A binder for this site on a proteinase inhibitor-like protein from the palm family (Arecaceae) must cover exposed leucine, methionine and aromatic side chains while accommodating the lysine and glutamate charges among them. Most of these residues lie on loops. All structures and changes in binding described here were computed, and none was measured.

Target sequence: MGGYCRRSPDPSGLACPGKMAWLELMGKTANEAVRMIEDDNRYIDNVVVVHERPPGVPSDEVQCCNRVFLIVNDQNIVVEFPYVG

Starting nanobody: QVQLQESGGGLVQPGGSLRLSCAASGRTSGTLGMSWFRQAPGKEREFVATAYQILDREFYADSVQGRFTVSRDNAKNTVYLQMNSLKPEDTAVYYCAIGITDSYGRPRAYWGQGTQVTVSS

Here is the predicted structure of the unmutated complex.
Amino acid sequence: MGGYCRRSPDPSGLACPGKMAWLELMGKTANEAVRMIEDDNRYIDNVVVVHERPPGVPSDEVQCCNRVFLIVNDQNIVVEFPYVG
Amino acid sequence: QVQLQESGGGLVQPGGSLRLSCAASGRTSGTLGMSWFRQAPGKEREFVATAYQILDREFYADSVQGRFTVSRDNAKNTVYLQMNSLKPEDTAVYYCAIGITDSYGRPRAYWGQGTQVTVSS
């Protein structure tokens, strides 16, 4: 899962371009969710569909502004709200 | 670390109105947004409405657009759902959810216990 990563263009490291979270996508299929995320925010080009969120480093900073981990169940349904990171 | 309590559910006639409330308590710093979902018997939980903390735009499911309004009171850490022109199809347990960053910066969802809305003659 070491796909490419674009760090925040903001000097603070806390902001990414555009919409950063999609509470409304819980319960959608993975395919619908990917489409909506990419449509809502053109900076997102690395939506990674997984069954569990990879371990992260504790940090206030957003790791990758172009990436969304999309957490799905065995029916390919989104079970956690998607967000940039 | 954060608890959600829904209230305002009940029995109402078709065409009537209800206002649901969801109060967040505990650690609410880092809130991204609050949402309403609902689940009718024998059906999957479905999205109803979302209000984001920063984005000044609300989102609604097509089935409720124009009838339901989501709003927030930041001073009370409370989200509301004003439901007008209620139909029997709106009968469900309504759940509040909050998206919030934890102390490690990771966004998480927390859910309330739900409040029953029944629309029937």

Nanobody numbering is sequential along the chain. Each design was made from, and compared with, the best one so far, called the reference. Mutations were always in the nanobody, and target residues are identified as such.

## Design 1

The Arg106Ile/Pro107Tyr variant was predicted to be a severely compromised binder. In the starting CDR3, Arg106 lay against the target's Arg53, and Pro107 against its Phe81 and Tyr83. The variant could not be placed reliably, so neither mutation could be singled out.

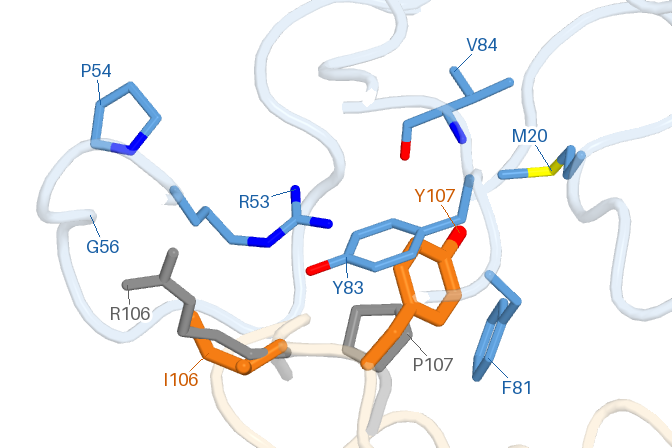
Arg106Ile and Pro107Tyr on the reference pose near the target's Arg53, Phe81 and Tyr83, with old side chains gray, new ones orange and target residues blue. Here and below, any dashes link polar atoms that lie close in one sampled model; some don't hold up in repeat predictions, and the text doesn't count them.

## Design 2

Ser35Thr with Tyr52Arg was a predicted setback. Ser35 in CDR1 had grazed the target's Leu23. Tyr52 in CDR2 had covered the target's Lys19, Ala21, Leu23 and Glu24, hydrogen bonding to Glu24 and the backbone of Ala21 and Leu23. Arginine near that lysine may have been unfavorable, but the binding mode was uncertain.

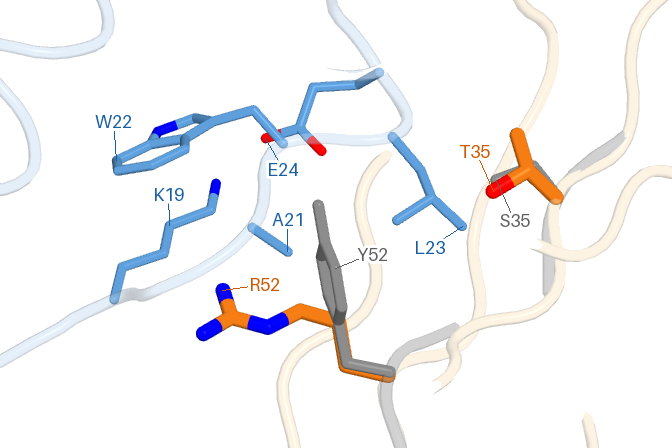
Ser35Thr and Tyr52Arg on the reference pose, beside target residues Lys19, Leu23 and Glu24.

## Design 3

With Thr50Asn, Pro107Arg and Ala109Phe, the modelled hold on the target was looser. Thr50 in CDR2 had brushed the target's Leu23 and Glu24, while Pro107 and Ala109 rested on its Phe81. Larger side chains may have crowded that ring, although no dependable complex emerged to show this.

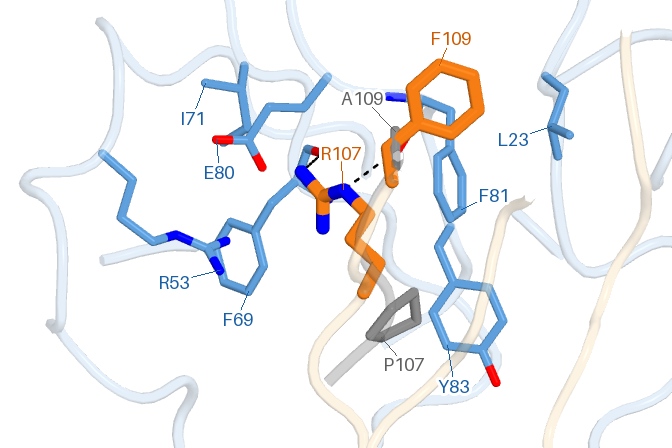
Pro107Arg and Ala109Phe near target residues Arg53, Phe81 and Tyr83.

## Design 4

All told, the Tyr52Phe/Ile100Thr/Arg108Pro variant was expected to bind much more weakly. Phenylalanine lacks tyrosine's hydrogen-bonding hydroxyl, and proline restricts the backbone. In the reference CDR3, Arg108 only skimmed the target's Phe81 and Ile100 made no lasting contact. The variant's placement was unresolved.

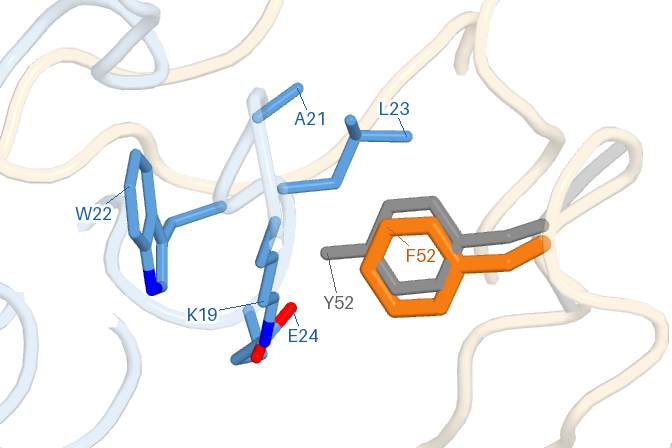
Tyr52Phe on the reference pose, beside target residues Ala21, Leu23 and Glu24.

## Design 5

Gly33Ser, Met34Phe and Gly105Phe gave a much poorer predicted binder. The two CDR1 residues had lightly touched the target's Leu23, and Gly105 in CDR3 its Ser59. Replacing two glycines may have strained the loops, but there was no reliable pose to examine.

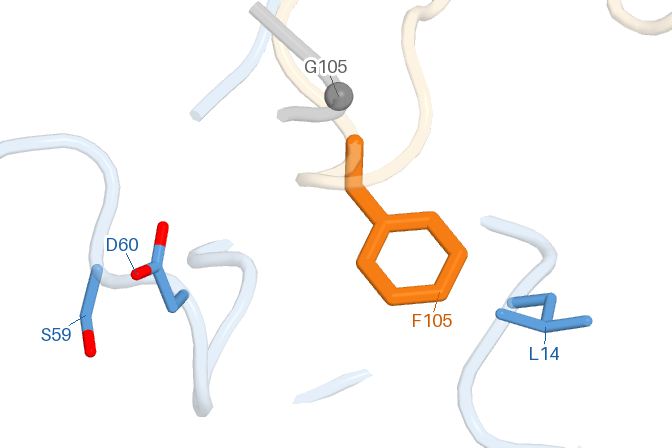
Gly105Phe near target residues Leu14, Ser59 and Asp60.

## Design 6

For Tyr52Asp with Pro107Leu, the prediction was a large setback. The mutations replaced a ring beside the target's Ala21 and Leu23 and another against its Phe81 and Tyr83. No credible complex was obtained, and their effects could not be separated.

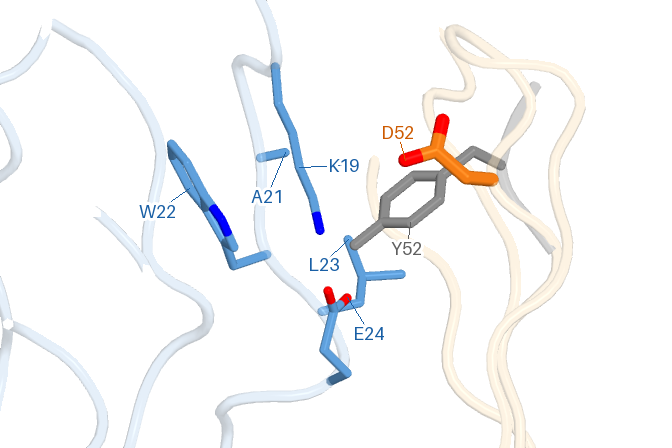
Tyr52Asp on the reference pose, beside target residues Lys19, Ala21 and Glu24.

## Design 7

Ser29Asp with Gln53Trp loosened the predicted hold relative to the reference. Neither Ser29 in CDR1 nor Gln53 in CDR2 had touched the target consistently, and the variant could not be positioned with confidence. The contacts did not explain the loss.

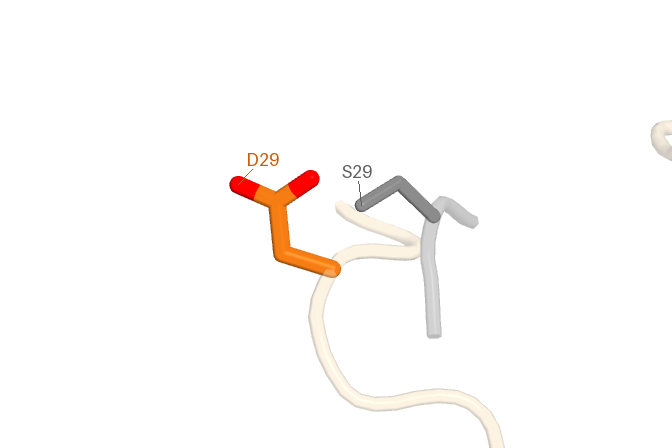
Ser29Asp, with no target residue close enough to be drawn.

## Design 8

The Tyr52Asp/Arg57Glu variant was predicted to bind far more strongly and became the reference. Asp52 gave up the tyrosine's packing and hydrogen bonds, only grazing the target's Lys19 and Ala21. Position 57, also in CDR2, made no steady contact before or after. Elsewhere, Leu32 gained packing on the target's Ala21 and Tyr83, and Ser35 on its Leu23, while Phe59 left the target's Glu24.

The smaller residue may have let CDR1 settle closer, and a more negative CDR2 may have suited the target's Lys19. Neither mutation was tested alone, and Tyr52Asp had also been part of design 6.

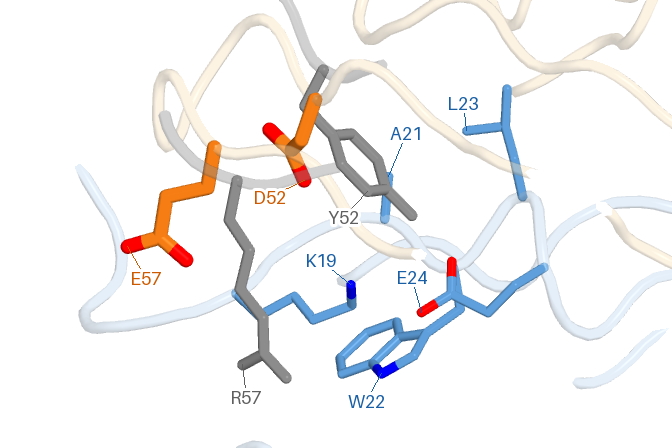
Tyr52Asp and Arg57Glu with target residues Lys19, Ala21, Leu23 and Glu24.

## Design 9

Variant Asp52Thr/Arg108Lys/Ala109Val behaved in the model as a badly compromised binder, with no dependable pose. In the new reference, Ala109 packed against the target's Met26 and Phe81, and its backbone hydrogen bonded to the target's Glu80. Branched valine may have fitted poorly there, though losing the charge of Asp52 could also have mattered.

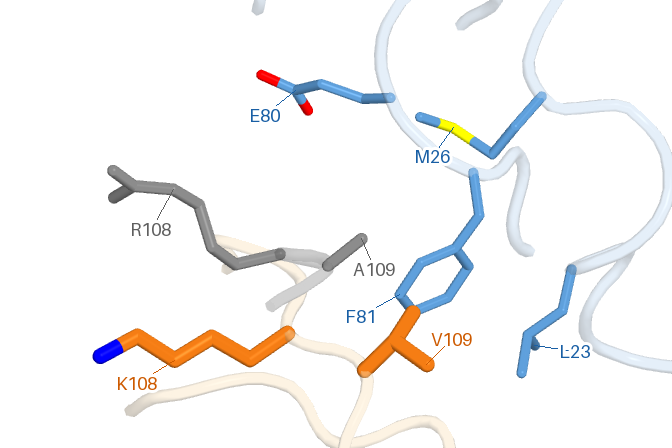
Arg108Lys and Ala109Val near target residues Met26, Glu80 and Phe81.

## Design 10

Ala97Asp alone was a predicted setback. Ala97, at the base of CDR3, had made no steady contact, whereas aspartate brushed the target's Met26 in a different binding pose. A carboxylate was probably ill suited to these nonpolar surroundings.

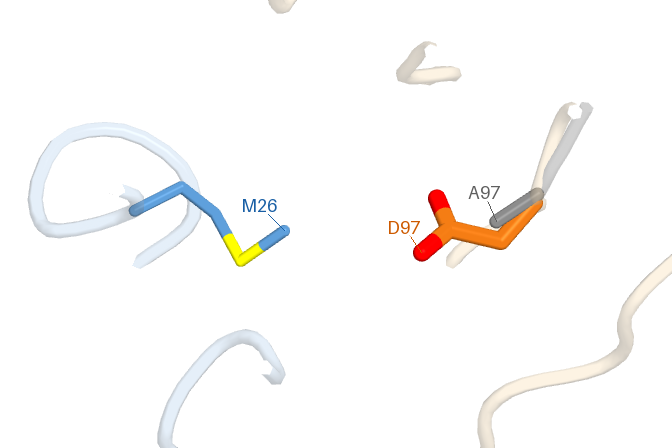
Ala97Asp near the target's Met26, with the old binder laid onto the new pose.

## Design 11

Judged against the reference, the Thr50Asp variant's computed hold was far looser. Threonine had lightly touched the target's Leu23 and Glu24, and aspartate brought a negative charge close to that glutamate, making repulsion a likely cause. Leu55 gained contact with the target's Gly18, but Ala109 lost its backbone hydrogen bond to the target's Glu80.

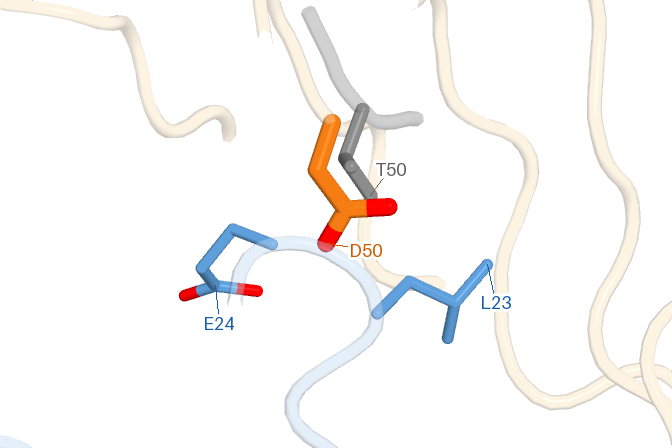
Thr50Asp beside target residues Leu23 and Glu24.

## Design 12

The Pro107Leu variant was expected to bind much more weakly. Leucine still packed on the target's Phe81 and Tyr83 and added a backbone hydrogen bond to Tyr83. However, the pose shifted: Leu32 lost both rings and Thr101 lost the tyrosine, although Phe59 regained the target's Glu24. Compact proline probably left room for these neighbors, and its replacement may also have hurt design 6.

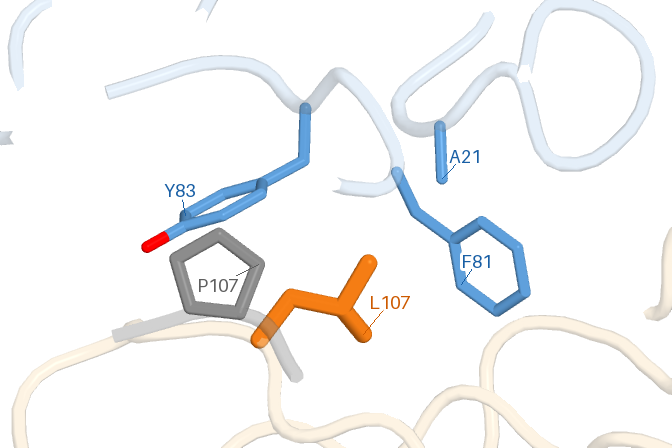
Pro107Leu with target residues Ala21, Phe81 and Tyr83.

## Design 13

Ile100Leu yielded an improved binder in the prediction and was carried forward. Both isomers only skimmed the target's Phe81, so the contacts offered no explanation. Moving the branch point away from the backbone may have eased the conformation of CDR3.

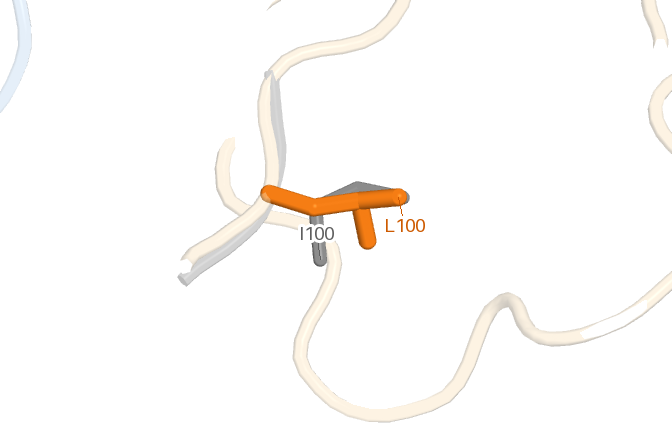
Ile100Leu, with no target residue close enough to be drawn.

## Design 14

Leu32Ile, Arg108Lys and Ala109Ser together were a predicted improvement and formed the next reference. Ser109 kept alanine's packing and backbone hydrogen bond and added a side-chain hydrogen bond to the target's Glu80. Ile32 retained the target's Phe81 and Tyr83 but lost its Ala21, while Lys108 remained as peripheral as arginine. A small hydroxyl donor beside a carboxylate was a plausible source of the gain, though it was not isolated.

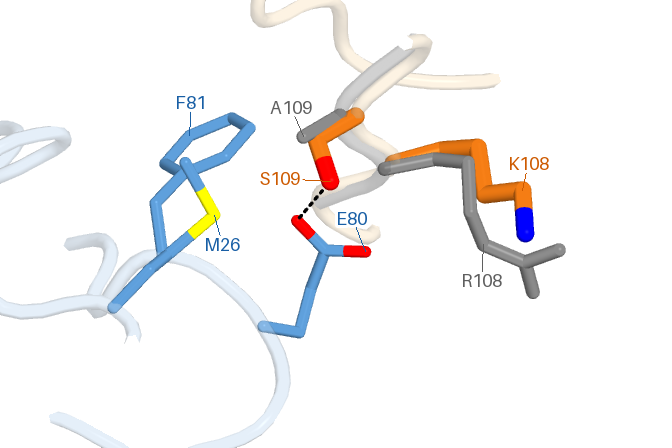
Arg108Lys and Ala109Ser with target residues Met26, Glu80 and Phe81.

## Design 15

With Asp52Asn, Leu55Gly and Leu100Ile, the modelled hold was looser. Glycine removed CDR2 packing against the target's Lys19, Asn52 only grazed its Gly18, and position 100 reverted to the less favored isomer. The pose shifted, moving framework Phe37 from the target's Met26 to its Leu23 and Glu24, and taking Ile54 off its Met20. Any of the mutations could have contributed.

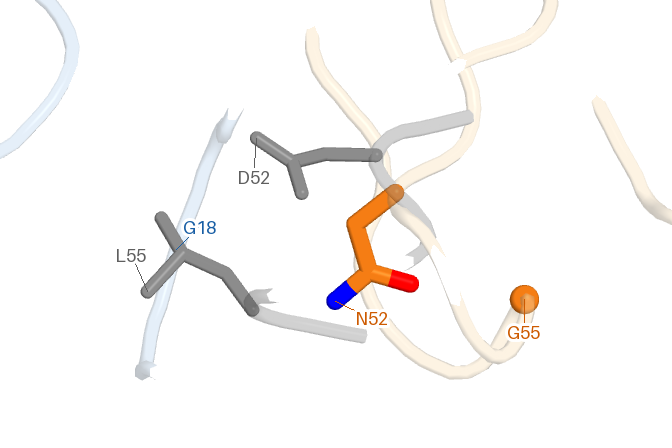
Asp52Asn and Leu55Gly near the target's Gly18, with the old binder laid onto the new pose.

## Design 16

Overall, the Ser35Asp/Phe59Lys/Pro107His variant was predicted to bind far more weakly. Asp35 largely lost serine's packing on the target's Leu23, perhaps because charge suited that surface poorly. Lys59 lost a slight contact with the target's Lys19, and His107 kept the target's Phe81 and Tyr83 but not its Glu80. The pose shifted, again drawing Phe37 off the target's Met26.

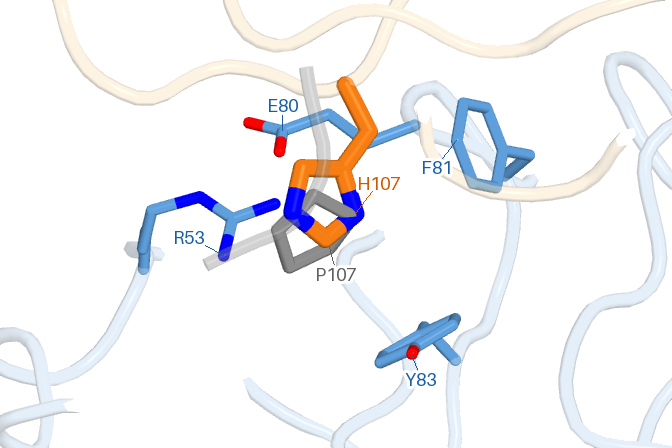
Pro107His with target residues Arg53, Glu80, Phe81 and Tyr83.

## Design 17

Variant Thr101Ile/Pro107Asn/Ser109Ala was computed to be about equivalent to the reference, which was retained. Asn107 packed on the target's Phe81 and Tyr83 and hydrogen bonded to its Arg53 and the Phe81 backbone. Ile101 added the target's Phe81 to threonine's contact with Tyr83. Conversely, Ala109 lost the side-chain hydrogen bond to the target's Glu80 and the packing on its Phe81. Gains and losses may have cancelled.

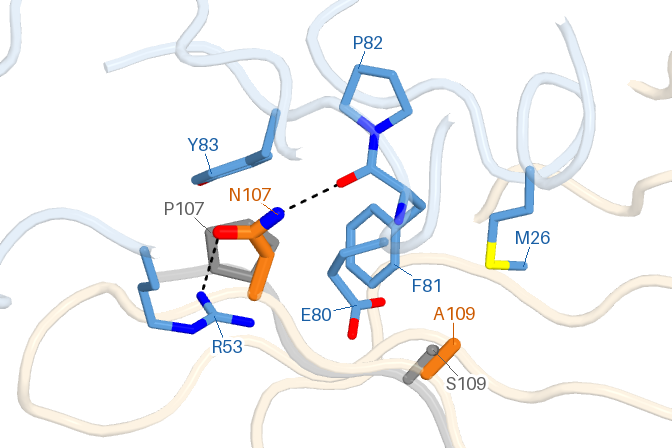
Pro107Asn and Ser109Ala with target residues Arg53, Glu80, Phe81 and Tyr83.

## What the predictions favored

Design 14 was the best overall, with a confidently modelled interface and far stronger predicted binding than the start. It carried Leu32Ile, Tyr52Asp, Arg57Glu, Ile100Leu, Arg108Lys and Ala109Ser.

Final nanobody: QVQLQESGGGLVQPGGSLRLSCAASGRTSGTIGMSWFRQAPGKEREFVATADQILDEEFYADSVQGRFTVSRDNAKNTVYLQMNSLKPEDTAVYYCAIGLTDSYGRPKSYWGQGTQVTVSS

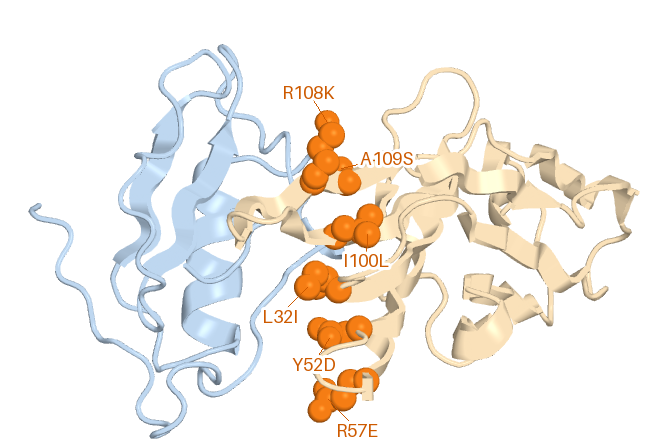
The final complex, with the target pale blue, the binder pale orange and side chains differing from the start as orange spheres.

The predictions favored compact side chains around the target's Phe81 and Tyr83, supplied by Ile32, Thr101 and Pro107, and a small hydrogen-bond donor, Ser109, at its Glu80. Framework Phe37 and Trp111 covered the target's Met26, and Phe47 its Glu24. Small, neutral Ser35 met the target's Leu23, while aliphatic Ile54 and Leu55 lay on its Met20 and Lys19. Acidic residues at nanobody positions 52 and 57 were favored as a pair, and leucine over isoleucine at 100.

The clearest changes to avoid were aspartate at 50, beside the target's Glu24, aspartate at 97, and leucine at 107. Other large residues at 107, bulkier hydrophobic residues at 109 and aspartate at 35 appeared only in poorer designs, although always alongside other mutations.